Edits to a minibinder against a PemK/MazF family toxin

The target is a type II toxin-antitoxin system PemK/MazF family toxin from Eubacteriales.

Target sequence: MSDFNRGDIVFVENPMQTPHGHVVAGNHPAVVIQNDAGNEHSNNLIIAYITSQLKRLELPTHVVLQWYGGLKKVSVVQTEQLATIDKGDVISVIDHLTDADMARVDRAIIASLGLEVSA

Starting binder sequence: MKWEEAERLVAEWQRLRKEIARAFKERYGSPPDSEILRAFLSDPEAQPLIRRYAEVLREIRAQ

Folding the sequences together gives this model.
Amino acid sequence: MSDFNRGDIVFVENPMQTPHGHVVAGNHPAVVIQNDAGNEHSNNLIIAYITSQLKRLELPTHVVLQWYGGLKKVSVVQTEQLATIDKGDVISVIDHLTDADMARVDRAIIASLGLEVSA
Amino acid sequence: MKWEEAERLVAEWQRLRKEIARAFKERYGSPPDSEILRAFLSDPEAQPLIRRYAEVLREIRAQ
Repeated sequence: MSDFNRGDIVFVENPMQTPHGHVVAGNHPAVVIQNDAGNEHSNNLIIAYITSQLKRLELPTHVVLQWYGGLKKVSVVQTEQLATIDKGDVISVIDHLTDADMARVDRAIIASLGLEVSA
Repeated sequence: MKWEEAERLVAEWQRLRKEIARAFKERYGSPPDSEILRAFLSDPEAQPLIRRYAEVLREIRAQ
């Protein structure tokens, strides 16, 4: 059984440590996009990073998040910042996206991957 | 030499993006929505492409 669901907002351990282990970013929020439970990569998640820096809000790959108690500030899902992480790097589930925001994130992922096709 | 590596990473990223889009179109063919995206992301044929794409992004970010 999956222990994480699409739309979960999680804190993850810094996946961008320098080789020396200099951890300046610390914990980082992200949205769970895909859980590979039950296959050869069952310990992995695909996530999109969240930032509190409100830059380039016009990008179709960014989704603004408001009113989530697990986030301290208005934040942005950066769907161009996809990563595969180990479930062991998840510190906690801090909130969960509304269905409306998850749909916005899905549309942003579609844009990020270039999946928009002509009808 | 480092410039050549960065060029190769960007080219690989662009190639993977095209390959992902092709795989999606071949399997689904329809305009994407949340349900189709979810099915694609769970597809065993798509998962290796998505993993490689995310890894190349990580390497580009490290530049």

All structures and outcomes described here are computed predictions, and none was measured experimentally.

1. The first candidate carries Y53D, in binder helix 3, where the tyrosine rests against target L113. The edit is predicted to diminish binding greatly, and the binder can no longer be placed reliably on the target. Aspartate probably removes useful nonpolar surface while putting a charge beside a leucine. The starting design is retained.

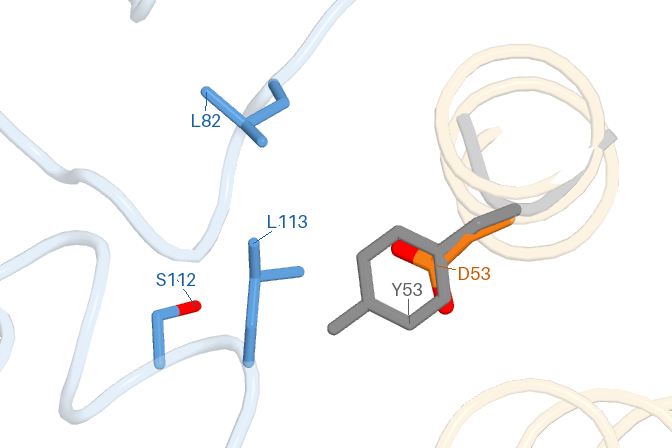
Binder edit Y53D, with the old side chain in gray, the new one in orange, and target L82, S112 and L113 in blue. Dashes in these pictures mark polar contacts in a single prediction; the description keeps to bonds found in a majority of the models.

2. F40M and Y53W are made together. Binder F40, in helix 2, lies against target L115, and binder Y53 against target L113. The candidate scores far below the starting design and yields no dependable model of the complex. Methionine may cover its leucine poorly, or tryptophan may be too bulky, but the two effects cannot be separated.

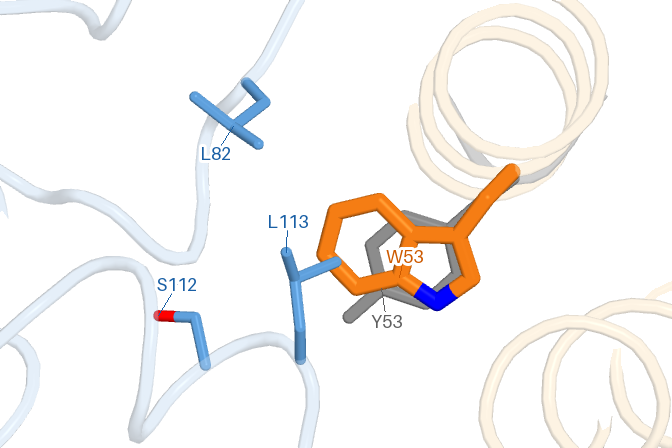
Binder edit Y53W beside target L82, S112 and L113.

3. A23L changes a helix 1 residue with no consistent target contact, and R51Y a helix 3 residue that only grazes target T84. Predicted affinity increases, and both edits are carried forward. Binder Y51 meets target Q34, N44, I46 and T84, hydrogen-bonds to the backbone of target D36, and bonds to T84 through its own backbone. A ring tipped with a hydroxyl suits this mixed polar and nonpolar patch and is the likelier source of the gain, although neither edit is tested alone.

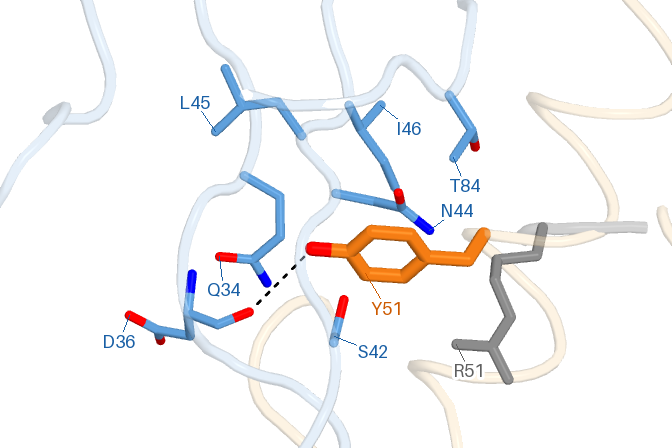
Binder edit R51Y among target residues including Q34, D36, N44, I46 and T84.

4. L41I alters a helix 2 residue whose backbone hydrogen-bonds to target Q34. In the prediction, the candidate comes out far behind the best design so far. Isoleucine keeps that bond and touches target I33 and Q34, but binder Y51 loses its contact with Q34 and its bond to target T84, and binder A54 also leaves T84. Branching close to the backbone may fit poorly here and disturb the seating of helix 3.

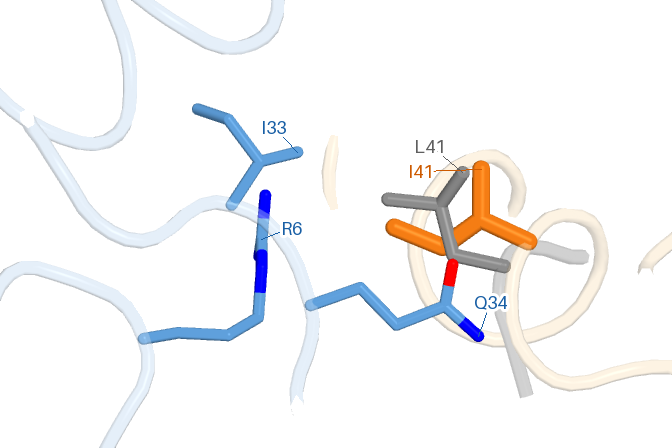
Binder edit L41I with target R6, I33 and Q34.

5. This candidate combines R17F and K25A in helix 1. Binder R17 hydrogen-bonds to the backbone of target S112, while K25 has no regular partner on the target. Predicted affinity decreases. F17 lies against target L113 and G114, A25 brushes target S118, and binder Y51 and A54 lose interactions with target T84. A phenyl ring cannot replace arginine's hydrogen bond, which may explain the decline, though K25A could contribute.

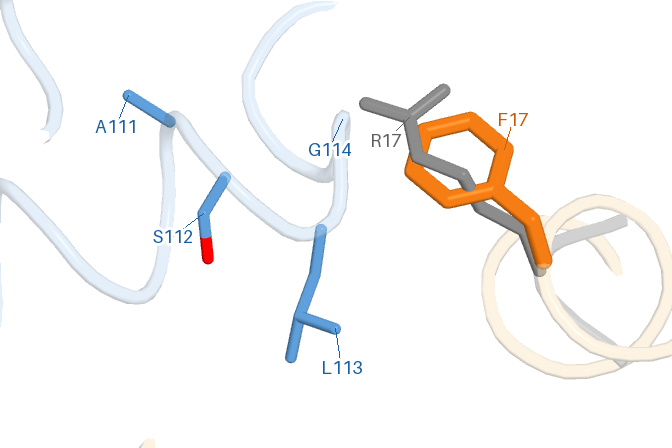
Binder edit R17F next to target A111, S112, L113 and G114.

6. D33W changes a loop residue in marginal contact with target I110, and A54E a helix 3 residue nestled against target L82, A83 and T84. The pair is predicted to diminish binding sharply, with no trustworthy bound arrangement. A space that fits alanine plausibly has no room for a long, charged glutamate, but the added tryptophan may share the blame.

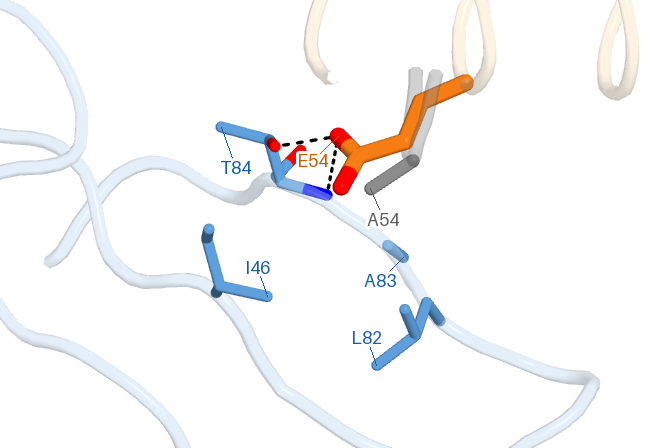
Binder edit A54E facing target I46, L82, A83 and T84.

7. L37A shortens a helix 2 side chain that contacts target D106, I109 and I110. The candidate scores below the best design so far. Alanine still touches D106 and I110 but no longer reaches I109, and binder S34 loses its hydrogen bond to D106. New contacts elsewhere, including binder I20 with target L113, apparently do not make up for the missing hydrophobic bulk.

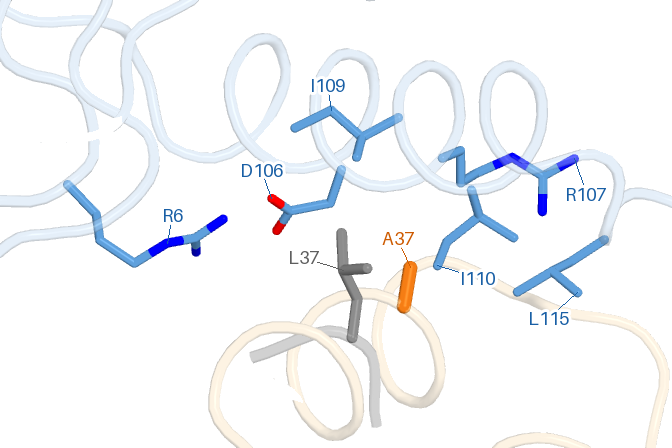
Binder edit L37A near target residues including D106, I109 and I110.

8. Q14N is paired with P32D. Binder Q14, in helix 1, makes no lasting target contact, whereas the loop residue P32 sits on target I110 and L115. Predicted affinity decreases steeply, and the binder's placement becomes uncertain. A charge against these nonpolar side chains, along with the loss of proline's rigidity, is the more plausible cause, although P32D is not isolated.

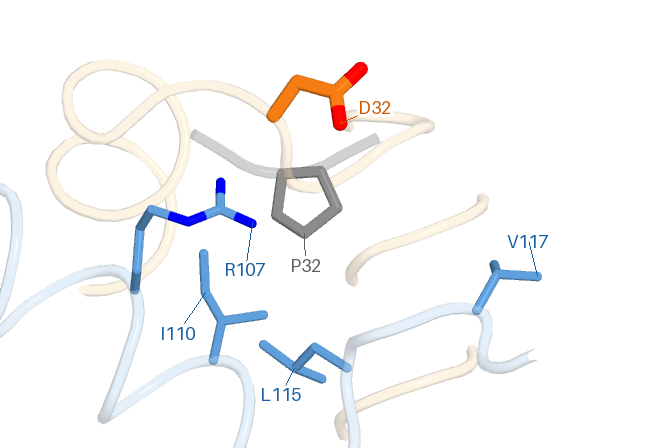
Binder edit P32D with target R107, I110, L115 and V117.

9. E55L replaces a helix 3 glutamate that only skims target T84. The edit is predicted to boost binding and joins the best design so far. Leucine likewise makes little contact with T84, while binder L41 gains a contact with target Q34 and binder Y51 stops resting on T84. These small shifts do not clearly explain the gain.

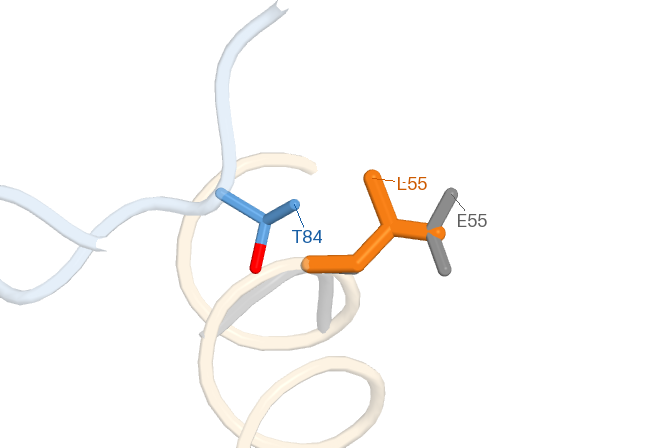
Binder edit E55L beside target T84.

10. L57F changes a helix 3 leucine that lies against target L82. The candidate comes out ahead in the prediction, and the edit is kept. Phenylalanine reaches target Y49 and Q81. Binder A54 gains a backbone-to-backbone hydrogen bond with target T84 and binder L55 settles against that residue, although binder Y51 loses touch with target Q34. The flat ring probably suits the neighboring tyrosine and helps helix 3 lie along the target strand.

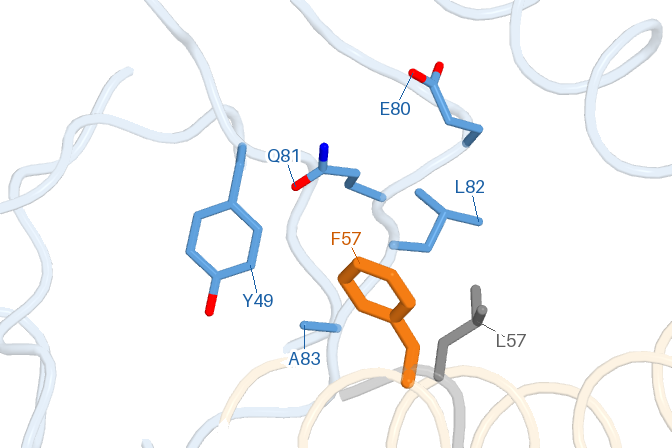
Binder edit L57F among target Y49, E80, Q81, L82 and A83.

11. W13L replaces a helix 1 tryptophan that scarcely reaches target E80. The candidate scores far below the best design so far. Leucine has no persistent target contact, binder A54 and L55 lose their backbone hydrogen bonds to target T84, and binder F57 trades target Y49 for E80. The effect seems indirect, perhaps because a ring at position 13 helps hold helix 3 in place.

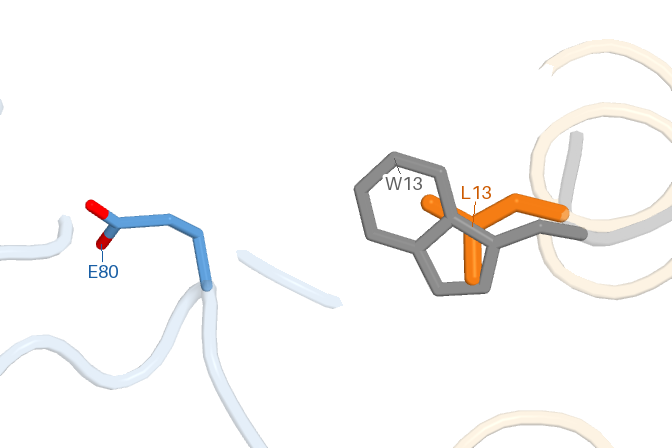
Binder edit W13L near target E80.

12. D33E and L37G are introduced together. Binder D33 lightly touches target I110, and binder L37 covers target D106, I109 and I110. The edits are predicted to diminish binding severely, leaving no reliable complex. Glycine removes the side chain and tends to destabilize helices, so the result agrees with the milder loss from L37A, though a contribution from D33E remains possible.

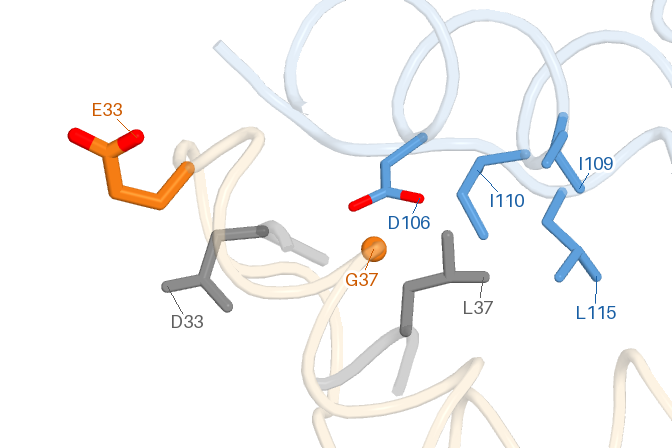
Binder edits L37G and D33E with target D106, I109, I110 and L115.

13. L55F changes a residue that leans on target T84 and hydrogen-bonds to it through the binder backbone. Predicted affinity is about the same, and leucine stays. Phenylalanine makes only glancing contact with T84, binder Y51 loses its bond to that residue, and binder A54 parts from target L82. Extra bulk appears to offer nothing at this position.

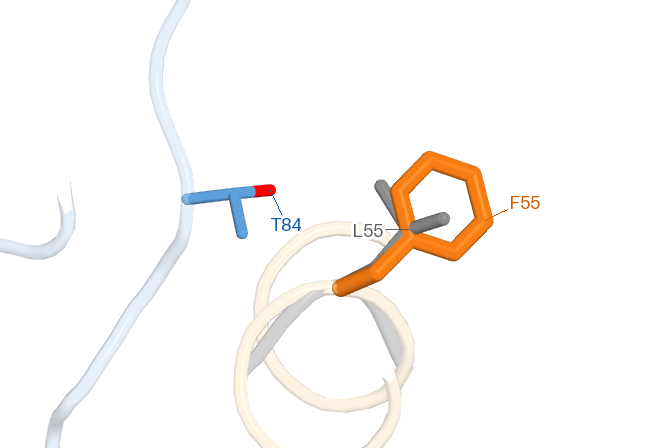
Binder edit L55F beside target T84.

14. F57W enlarges the ring that contacts target Y49 and Q81. The candidate comes out far behind in the prediction. Tryptophan only brushes target E80 and Q81, binder Y51 and A54 lose their hydrogen bonds to target T84, and A54 leaves target A83. Binder R17 and Y53 gain bonds to the target backbone elsewhere, but the larger ring probably keeps helix 3 from seating closely.

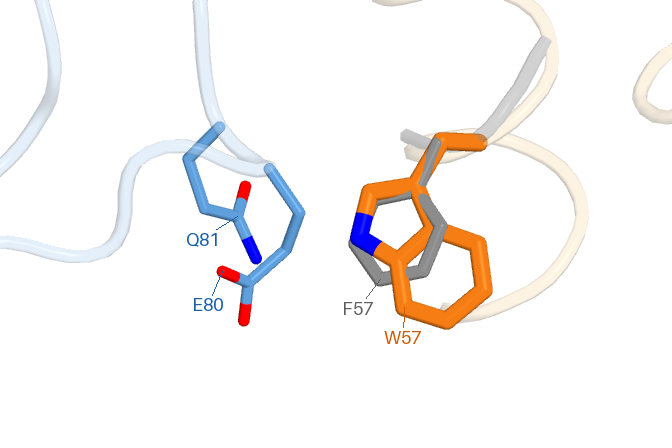
Binder edit F57W with target E80 and Q81, the old binder superimposed on the new pose.

15. W13H returns to the tryptophan at the fringe of target E80. The candidate scores about level with the best design so far, and tryptophan is retained. Histidine makes no consistent target contact, and the rest of the interface is unchanged. Taken with W13L, this suggests that a flat aromatic ring serves a structural role within the binder.

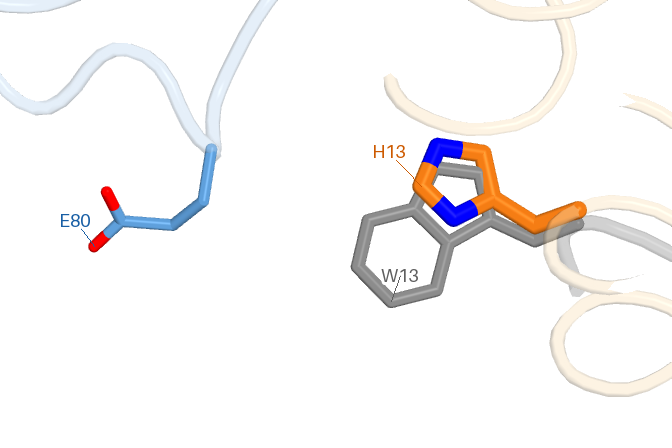
Binder edit W13H near target E80.

16. R38Q and Y53H alter a helix 2 arginine lying against target R6 and the tyrosine on target L113. Predicted affinity decreases greatly, and the binder shifts on the target. Q38 stays against R6 and bonds through its backbone to target Q34, but H53 hardly reaches target S112 and L113, and binder R17 also loses contact with L113. The smaller, more polar ring may cover that leucine inadequately, although R38Q could also matter.

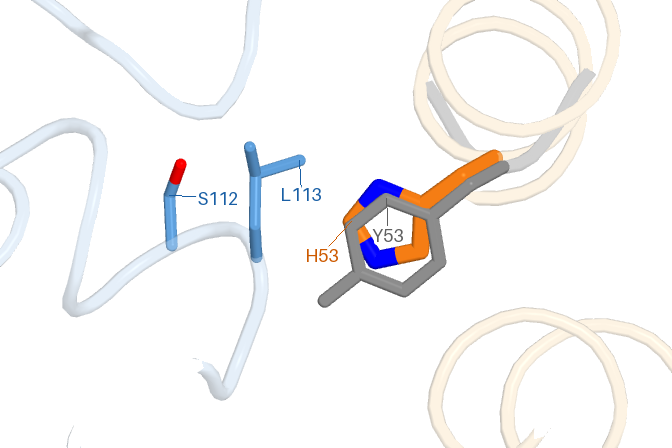
Binder edit Y53H with target S112 and L113, the old binder superimposed on the new pose.

17. M1S changes the binder's first residue, which has no stable target contact, and L41F the leucine whose backbone bonds to target Q34. The candidate scores above the best design so far, and both edits are carried forward. F41 preserves the bond and contacts target I33, Q34, I109 and L113, while binder Y51 regains Q34. The ring appears to fill a hydrophobic pocket that neither leucine nor isoleucine spans. This is the likely reason for the gain, though the edits are not tested separately.

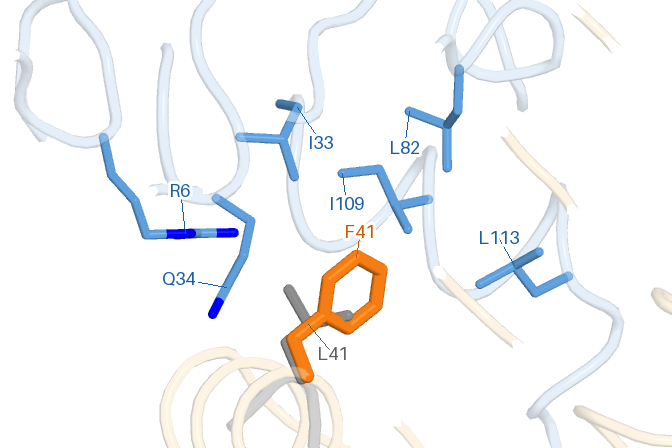
Binder edit L41F among target residues including I33, Q34, I109 and L113.

18. F24Y is combined with Q47N. Binder F24, in helix 1, rests on target L115, while Q47, in helix 3, hydrogen-bonds to target D36 and N39 and touches target H41. The pair is predicted to diminish binding strongly, and no convincing bound model emerges. Asparagine may be too short to keep those bonds, or the added hydroxyl may be unwelcome beside L115.

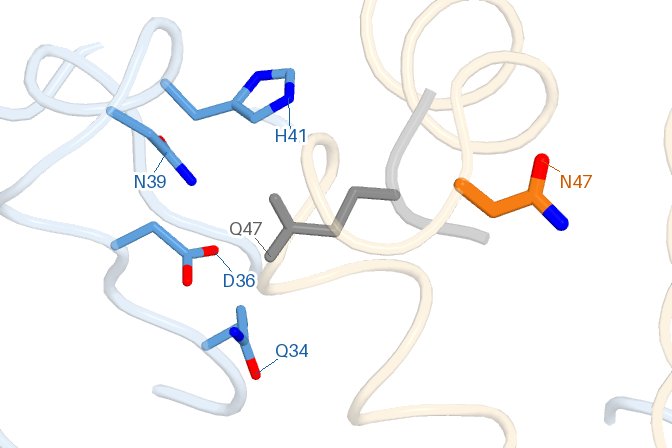
Binder edit Q47N with target Q34, D36, N39 and H41, the variant superimposed on the earlier design's pose.

19. R38Q is paired with F57K. Binder R38 lies against the similarly charged target R6, and binder F57 contacts target Y49, Q81 and A83. The candidate comes out far behind in the prediction. Q38 remains against R6, K57 only grazes target E80, and binder Y51 and A54 lose their hydrogen bonds to target T84, although binder R58 gains one. Losing the ring probably outweighs any relief of charge repulsion, but the effect of R38Q alone is unknown.

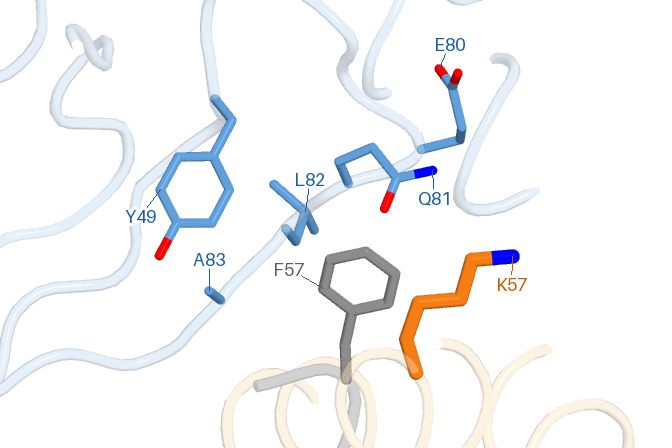
Binder edit F57K among target Y49, E80, Q81, L82 and A83.

The best design overall is candidate 17, which carries M1S, A23L, L41F, R51Y, E55L and L57F. It scores far above the starting design, and its interface is predicted with confidence.

Final binder sequence: SKWEEAERLVAEWQRLRKEIARLFKERYGSPPDSEILRAFFSDPEAQPLIYRYALVFREIRAQ

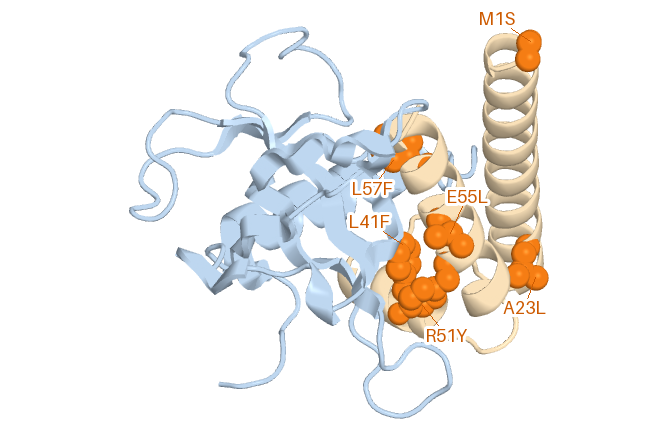
The whole final complex, with the target in pale blue, the binder in pale orange, and side chains that differ from the start as orange spheres.

The predictions favor a binder that covers the target's hydrophobic patch at I109, I110, L113 and L115 with well-fitted, largely nonpolar side chains. Binder F24, P32, L37, F41 and Y53 do this, with F41 also reaching target I33. Along the target strand around L82 to T84, the favored arrangement is a small alanine at binder position 54, a nonpolar residue such as leucine at 55, and phenylalanine at 57 against target Y49 and Q81. Hydrogen bonds from the binder backbone to target T84 accompany this fit, and several lower-scoring candidates lose some of them.

The polar parts of the site are met by hydrogen-bonding side chains. In the final model, binder Y51 and Q47 engage target D36 and its surroundings, binder S34 and S42 bond to target D106 and Q34 respectively, and binder R17 bonds to the backbone of target S112. Binder R58 forms a salt bridge with target D89, and binder R61 bonds to target H28 and Q81, although no candidate tests positions 34, 42, 58 or 61.

The predictions disfavor trimming binder L37, isoleucine at 41, aspartate at 53 and tryptophan at 57. They also favor keeping an aromatic ring at 13, despite its minimal target contact. With less certainty, because the evidence comes from paired edits, they argue against charges at 32, 54 and 57, other rings at 53, phenylalanine at 17, a hydroxyl at 24 and a shorter side chain at 47.